A minibinder against a Bacillota AAA family ATPase

The binder covers a surface formed mostly by the C-terminal part of its target, an AAA family ATPase from Bacillota. There, a helix bearing lysines and aspartates lies beside a proline-containing loop, and both offer backbone groups for hydrogen bonding.

The target sequence, possibly one domain of the protein, is: MIFISGIHSVGKSYFCEQVKSKLGLNAYSASTLISELKHELFKKDKLIADIDGNQGYLLAAVKKLDDIENNYLLDGHLCLLNAQGNVQRISLQTFIDLKPQGILLLTEIPSVIAERRKIRDDIESDISQINIFQNEETAYAEEVSRLLGIPLYISKGADDIDKALKFIDSFAKN

The 72-residue starting binder is: SFFDPANWTDEEAKDMVQILGDAVGVLDRRAAAVGGESEDDRKTRLRVRRNLAKVKAEYRRRMLASGTPPDQ

Computed backbone of the complex, before any changes:
């Protein structure tokens, strides 16, 4: 799979729609996969204690998906904000275990992200914090790409969507 | 097919040579590293390399048609 990430309100949903429309590839949310697997195992009365944290659920869900889907996007996080408002990297072990074929990071001008958050969600945003978050995502994406030896593309705003789509399509088996 | 360099602008084709060239470089370095390359990783690397070759061939064709030597 290709791992796709980006800050809240960067336009991931729109991008995933374009991927489906133009390339015929499905995108799966890591959080949705985790939630659905937890619910499925609970209904089957399986022990949750046998799966260590959300990363264990994600890996189990990805393994099942890999058996039935040749190419897809996994929409997940490179970074999160912790309770103190600081940027925290997702563990490198997560990406070692997921084994993505490549990484796509969506970025956008921080003021455009802030405007989207205000208009759509009525959220006031610190543009400086958005910039810090995207810089940390970029630095970590570059580190993961280097350490795992996987291609990376960093998409820069809405005008860059076609190049991002071409990057994804370059991994197509057919 | 969406991956059809013949339908791209000259700027898009040039940019994709760089993007896919960087991708192939990363994958080639991993393939040469100690520990080897899985069969799935090899198949991925060869697909990206094939697609890079398609873009390069189209870009070269356009440069020859214009009388400009390719920068290869």
């Amino acid at each position: 799979m290709i791992f796709i990430s980006g800050i809240h309100s960067v336009g991931k949903s729109y991008f995933c729609e374009q991927v489906k429309s133009k390339l015929g590839l499905n995108a799966y949310s890591a959080s949705t996969l985790i939630s659905e697997l937890k619910h499925e195992l609970f209904k089957k009365d399986k022990l949750i204690a046998d799966i260590d944290g959300n990363q264990g659920y994600l890996l189990a869900a990805v393994k099942k998906l890999d058996d039935i889907e040749n190419n897809y996007l996994l929409d997940g996080h490179l970074c999160l904000l912790n309770a103190q408002g600081n940027v925290q990297r997702i563990s490198l072990q997560t990406f070692i275990d997921l084994k993505p074929q490549g990484i796509l990071l969506l970025t956008e001008i921080p003021s455009v992200i802030a405007e989207r958050r205000k208009i759509r969600d009525d959220i006031e945003s610190d543009i400086s914090q958005i910039n810090i978050f995207q810089n940390e995502e970029t630095a970590y994406a570059e580190e993961v790409s280097r350490l795992l030896g996987i291609p990376l593309y960093i998409s820069k705003g809405a005008d860059d969507i076609d190049k991002a789509l071409k990057f994804i399509d370059s991994f197509a088996k057919n | 097919s969406f991956f059809d360099p013949a339908n791209w602008t000259d700027e898009e084709a040039k940019d994709m040579v760089q993007i896919l060239g960087d991708a192939v470089g990363v994958l080639d370095r991993r393939a040469a590293a100690v520990g080897g390359e899985s069969e799935d990783d090899r198949k991925t690397r060869l697909r990206v390399r094939r697609n890079l070759a398609k873009v390069k061939a189209e870009y070269r064709r356009r440069m020859l048609a214009s009388g400009t030597p390719p920068d290869q």

All structures and outcomes here are computed predictions, and none has been tested experimentally.

In the binder's N-terminal loop, F2, F3 and W8 lie against the target's last helix. The binder's first helix runs from target K163 and K166 to the loop around target P151, while its second helix meets target Q101, S170, F171 and K173. Each mutant is made from the best design so far, called the parent, and is compared with it.

The first mutant changes W to D at position 8 and A to F at position 23. Seemingly, its predicted affinity is far lower than the parent's. In the parent, loop residue W8 rests on target K166, and A23 in the first helix sits against target P151. The mutant has no reliable placement on the target. Aspartate gives up a broad ring surface and phenylalanine may crowd the proline, so either could be responsible.

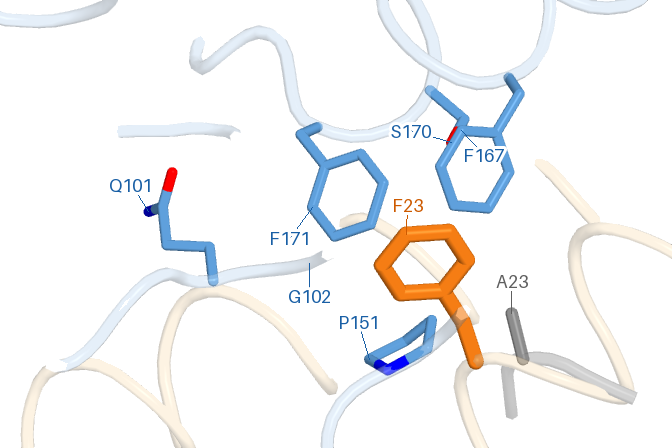
A to F at position 23 near target P151, F167 and F171, with the old side chain gray, the new one orange and target residues blue. In every panel, a dashed line is a polar contact in that particular model; a bond that most other predictions lack is treated as absent in the text.

It seems that F to M at position 2 with W to M at position 8 is very unfavorable to predicted binding. Binder F2 lies among target K22, L23, L165, K166 and D169, whereas M2 only grazes D169. M8 still meets target K166, but farther away V26 loses target P151 and T44 stops packing against target Q101. Replacing both rings with flexible chains may loosen the loop's hold.

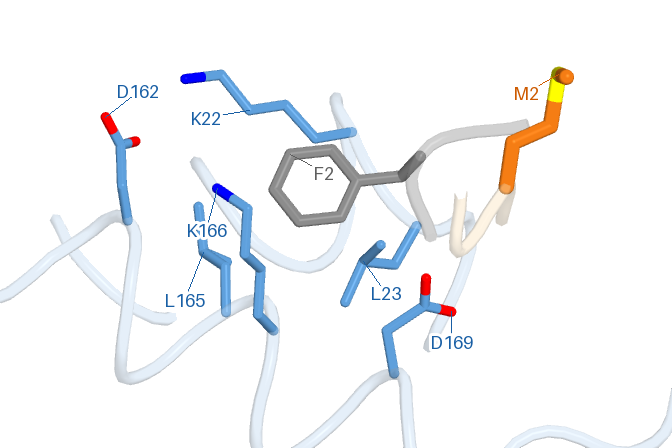
F to M at position 2, with target K22, L23, L165, K166 and D169.

Mutating E to A at position 11, L to A at position 20 and L to M at position 27 severely compromises predicted affinity. All lie in the first helix, where E11 has no lasting partner, L20 touches target S170 and L27 touches target P151. No dependable complex emerges. Shortening L20 could leave a gap, though its effect is not isolated.

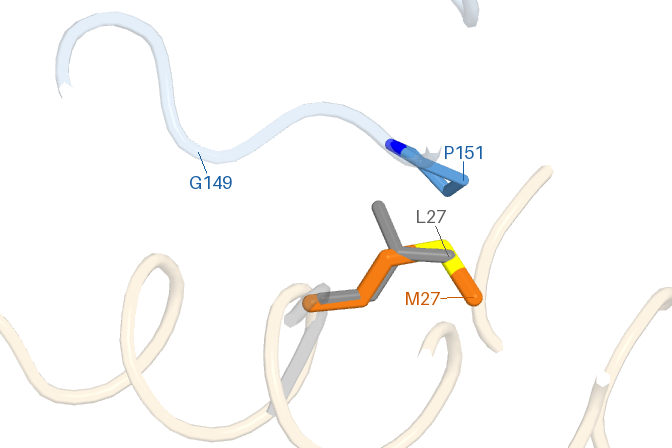
L to M at position 27, beside target G149 and P151.

After F to L at position 2, A to F at position 23 and L to M at position 27, the computed affinity is much lower. These mutations alter both the loop's contact around target L23 and the first helix's contact with target P151, and the binder's position becomes uncertain. F23 also appears in the first mutant, which raises suspicion of bulk there without proving the point.

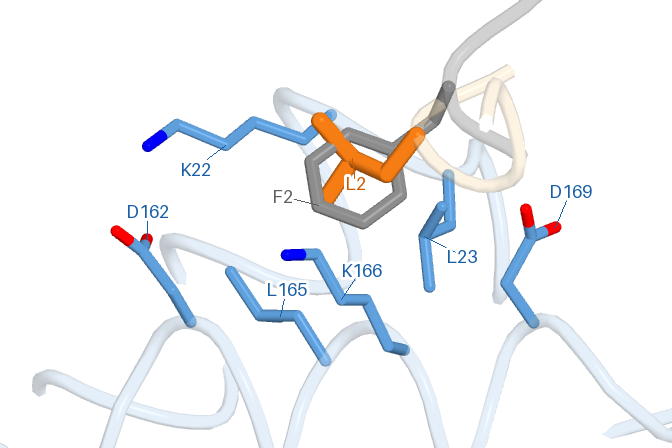
F to L at position 2, among target K22, L23, K166 and D169.

With T to V at position 44 and V to A at position 48, the modelled affinity seems far below the parent's. Both residues lie in the second helix. V44 still touches target Q101 and F171 but lacks the hydroxyl with which threonine hydrogen-bonds to Q101, and A48 meets target F171 with a smaller side chain. Binder R30 and R47 gain hydrogen bonds to the backbone of target L148 and A172, respectively, while V26 loses target P151. The gains apparently do not make up for the missing hydroxyl and thinner packing.

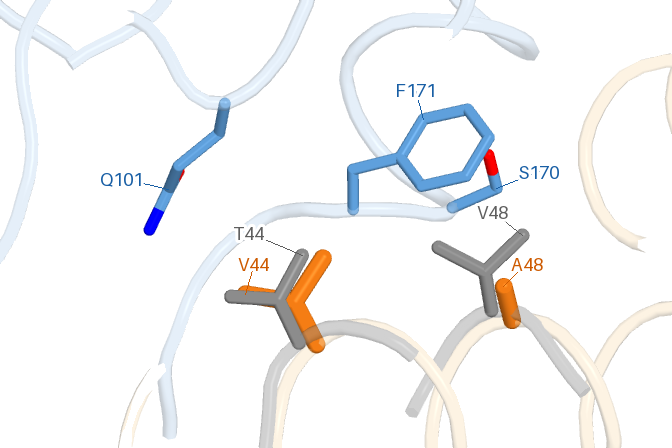
T to V at position 44 and V to A at position 48, with target Q101, S170 and F171.

It seems that placing W to R at position 8 and R to F at position 47 in the parent is highly unfavorable to predicted binding. The mutant cannot be placed with confidence. R8 would bring a positive charge near target K166, where tryptophan packs. F47 would put a rigid ring where the second helix's arginine lies along target K173 and hydrogen-bonds to the backbone of target F171.

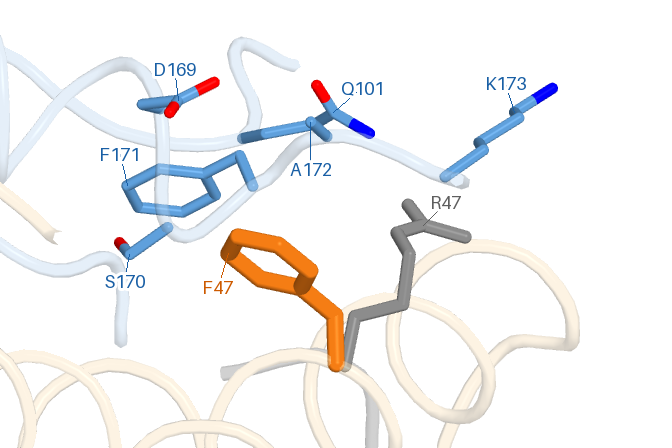
R to F at position 47, near target F171, A172 and K173.

Changing T to Y at position 44 and V to Q at position 48 sharply compromises expected affinity. The parent's compact side chains both fit against target F171, with T44 also bonding to target Q101. A large ring and a longer polar chain may not suit that space, although there is no trustworthy structure to show it.

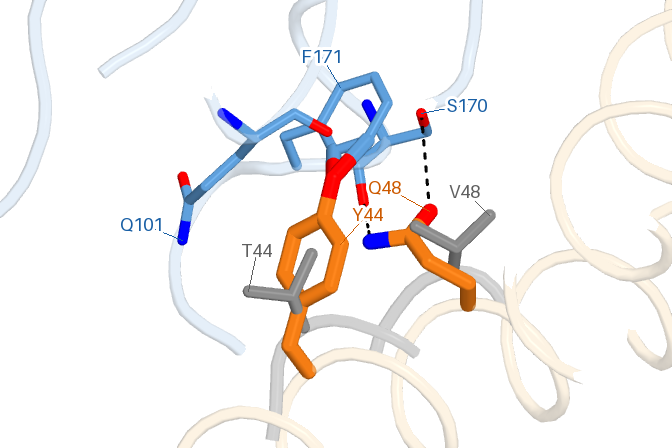
T to Y at position 44 and V to Q at position 48, with target Q101, S170 and F171.

After D to P at position 15, R to Q at position 30 and R to M at position 47, the predicted affinity is far lower. In the parent, D15 forms a salt bridge with target K163, while R30 and R47 hydrogen-bond to the backbone of target G149 and F171. The mutant finds no clear binding mode. All these polar links are at risk, and proline may also distort the first helix.

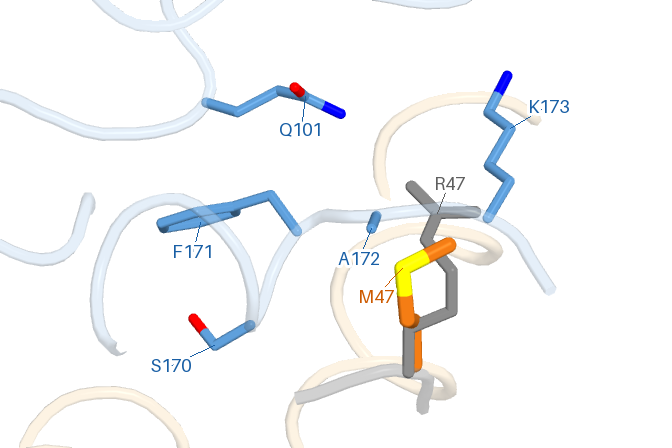
R to M at position 47, near target S170, F171 and K173.

The next mutant carries F to H at position 2 and G to A at position 21. Seemingly, its predicted affinity is higher, and it becomes the parent. Of phenylalanine's partners, H2 keeps only target L23, and position 21 has no persistent target contact before or after, so the contacts do not explain the gain. Alanine may steady the first helix, since it favors helices more than glycine does, but neither mutation is tested alone.

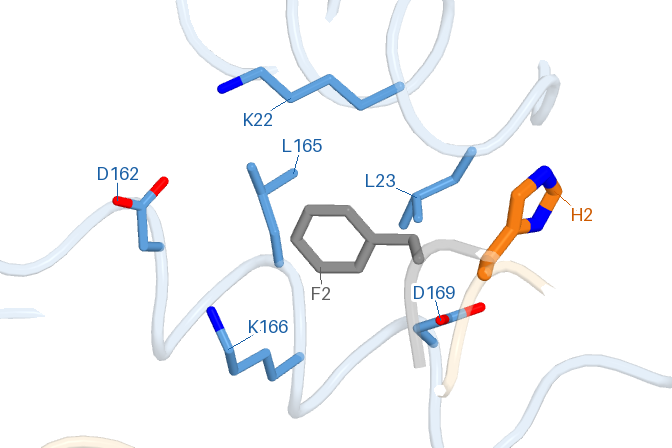
F to H at position 2, with target K22, L23, K166 and D169.

It seems that L to M at position 27, by itself, is favorable to predicted binding, and it is carried forward. Both side chains rest on target P151, so there is no new partner, but unbranched methionine may settle better against the ring. This suggests that the earlier mutants containing M27 suffer from their other mutations, although their parent is different.

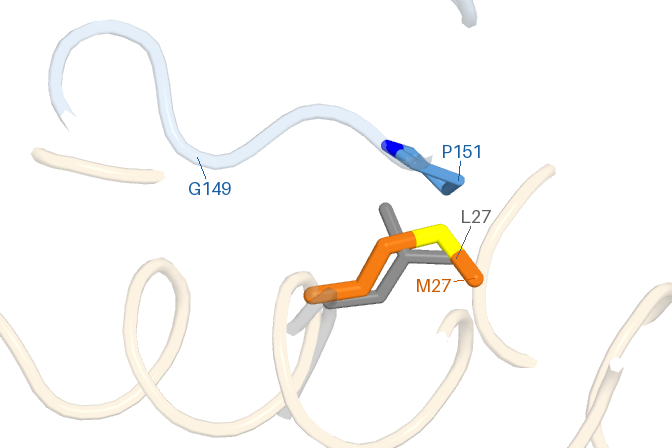
L to M at position 27, with target G149 and P151.

Mutating F to E at position 3, A to I at position 23 and K to E at position 56 greatly compromises modelled affinity. No convincing arrangement of the complex remains. Binder F3 lies against target D169 and S170, where glutamate could be repelled by the aspartate, and I23 adds bulk beside target P151. K56, in the second helix, has no regular target contact to lose.

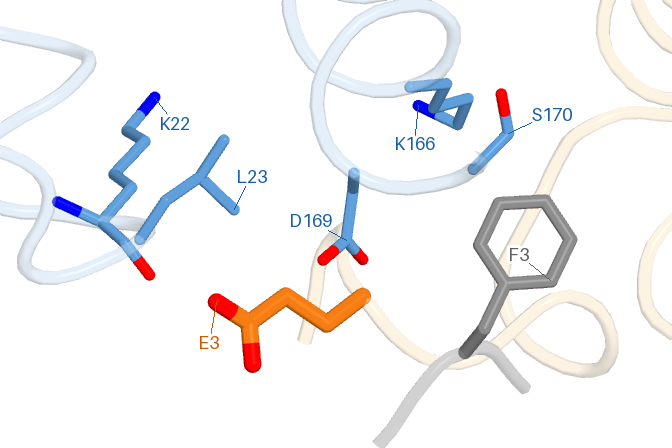
F to E at position 3, near target K166, D169 and S170.

After E to S at position 12 and D to W at position 15, the expected affinity is much lower. These acidic residues of the first helix form salt bridges with target K166 and K163, respectively. Neither replacement carries a charge, and losing both pairings is a plausible reason why the mutant has no well-defined place on the target.

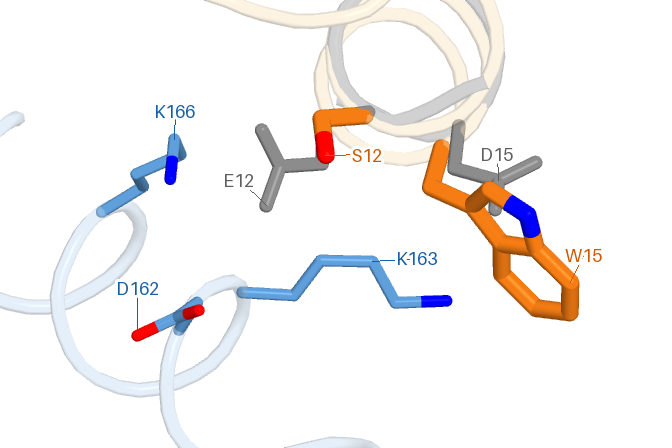
E to S at position 12 and D to W at position 15, with target D162, K163 and K166.

With A to V at position 31, D to R at position 41 and N to K at position 51, the predicted affinity seems higher than the parent's, and all three mutations are kept. Position 31 makes no lasting contact either way. In the second helix, D41 has no steady partner, but R41 hydrogen-bonds to the backbone of target L148 and G149. K51 retains asparagine's packing and backbone bond at target S170 and adds bonds to the backbone of target D169 and A172.

Both sites lie at the C-terminal ends of target helices, where free carbonyls should suit long, positive side chains, though the credit cannot be divided. Elsewhere, binder H2 now touches and hydrogen-bonds to target D169, V26 touches target P151 as it does in the starting design, and R47 loses its bond to the backbone of target F171.

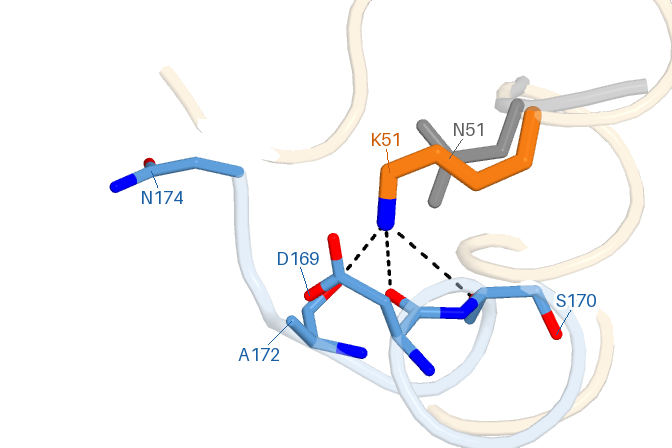
N to K at position 51, with target D169, S170 and A172.

It seems that A to I at position 23 with K to R at position 51 is strongly unfavorable to computed binding. The binder moves to a different site: I23 meets target G56 and Y57 instead of P151, and R51 lies against target I48 and forms a salt bridge with target D45. This suggests a poorer fit at the original site, from crowding at position 23, arginine's broader tip at position 51, or both.

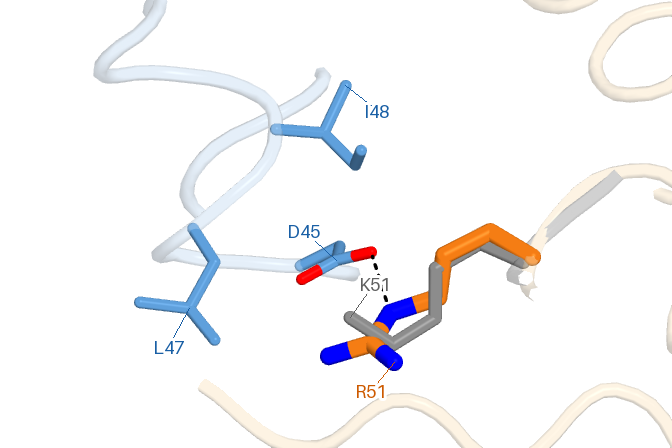
K to R at position 51, with target D45, L47 and I48.

Changing M to Y at position 16, V to F at position 26 and R to V at position 47 heavily compromises predicted affinity. In the parent, M16 lies against target K163 and K166, V26 against target G149, I150 and P151, and R47 along target K173. The mutant's placement is unresolved. The rings may be too large for the first helix's contact face, and valine may fall short of target K173.

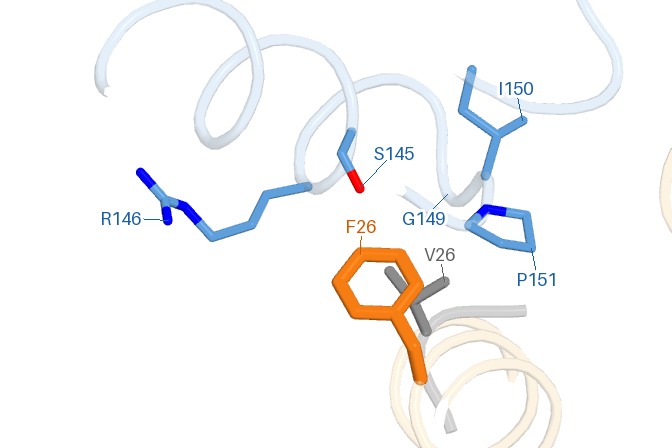
V to F at position 26, near target G149, I150 and P151.

After E to K at position 12, the predicted affinity is far lower. Binder E12 forms a salt bridge with target K166 despite sitting close to the like charge of target D162. K12 still touches target K166 but cannot pair with it. Binder D15 picks up that salt bridge and I19 gains target K166 and F167, while H2 loses target L23 and F3 loses its packing and backbone hydrogen bond with target D169. Reversing this charge appears to shift the first helix and loosen the loop.

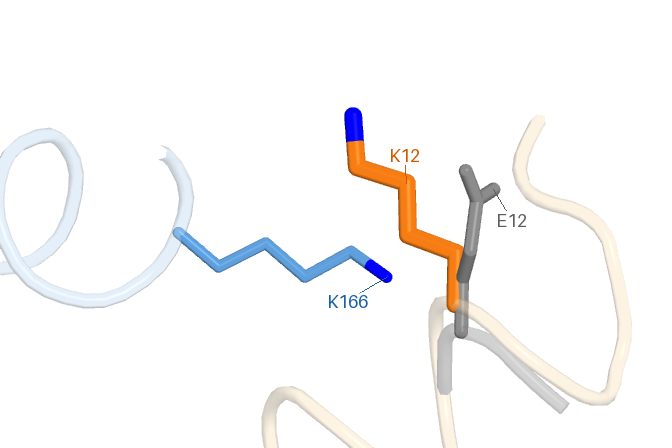
E to K at position 12, beside target K166.

The best design overall carries H2, A21, M27, V31, R41 and K51. It is predicted to bind far better than the starting design, and its interface is modelled with confidence.

Its sequence is: SHFDPANWTDEEAKDMVQILADAVGVMDRRVAAVGGESEDRRKTRLRVRRKLAKVKAEYRRRMLASGTPPDQ

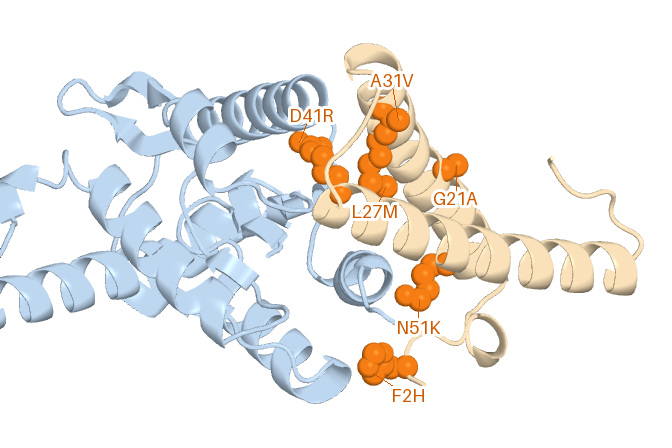
The final complex, with the target pale blue, the binder pale orange and side chains that differ from the start as orange spheres.

The predictions favor acidic residues at binder positions 12 and 15, facing target K166 and K163, with the clearest evidence at position 12. They also favor long, positive hydrogen-bond donors at the target's helix ends: arginine at position 41 and lysine at position 51. Around target P151, the preferred binder surface is nonpolar, with a small A23, a compact V26 and a flexible M27, the only gain traced to a single mutation. The best design also keeps T44 for its bond to target Q101, V48 against target F171, M16, I19 and L20 along the target's last helix, and rings at loop positions 2, 3 and 8.

The predictions argue directly against lysine at position 12. On the weaker evidence of combined mutations, they also discourage added bulk at positions 23, 26 and 44, proline in the first helix, and replacing F3, W8 or R47.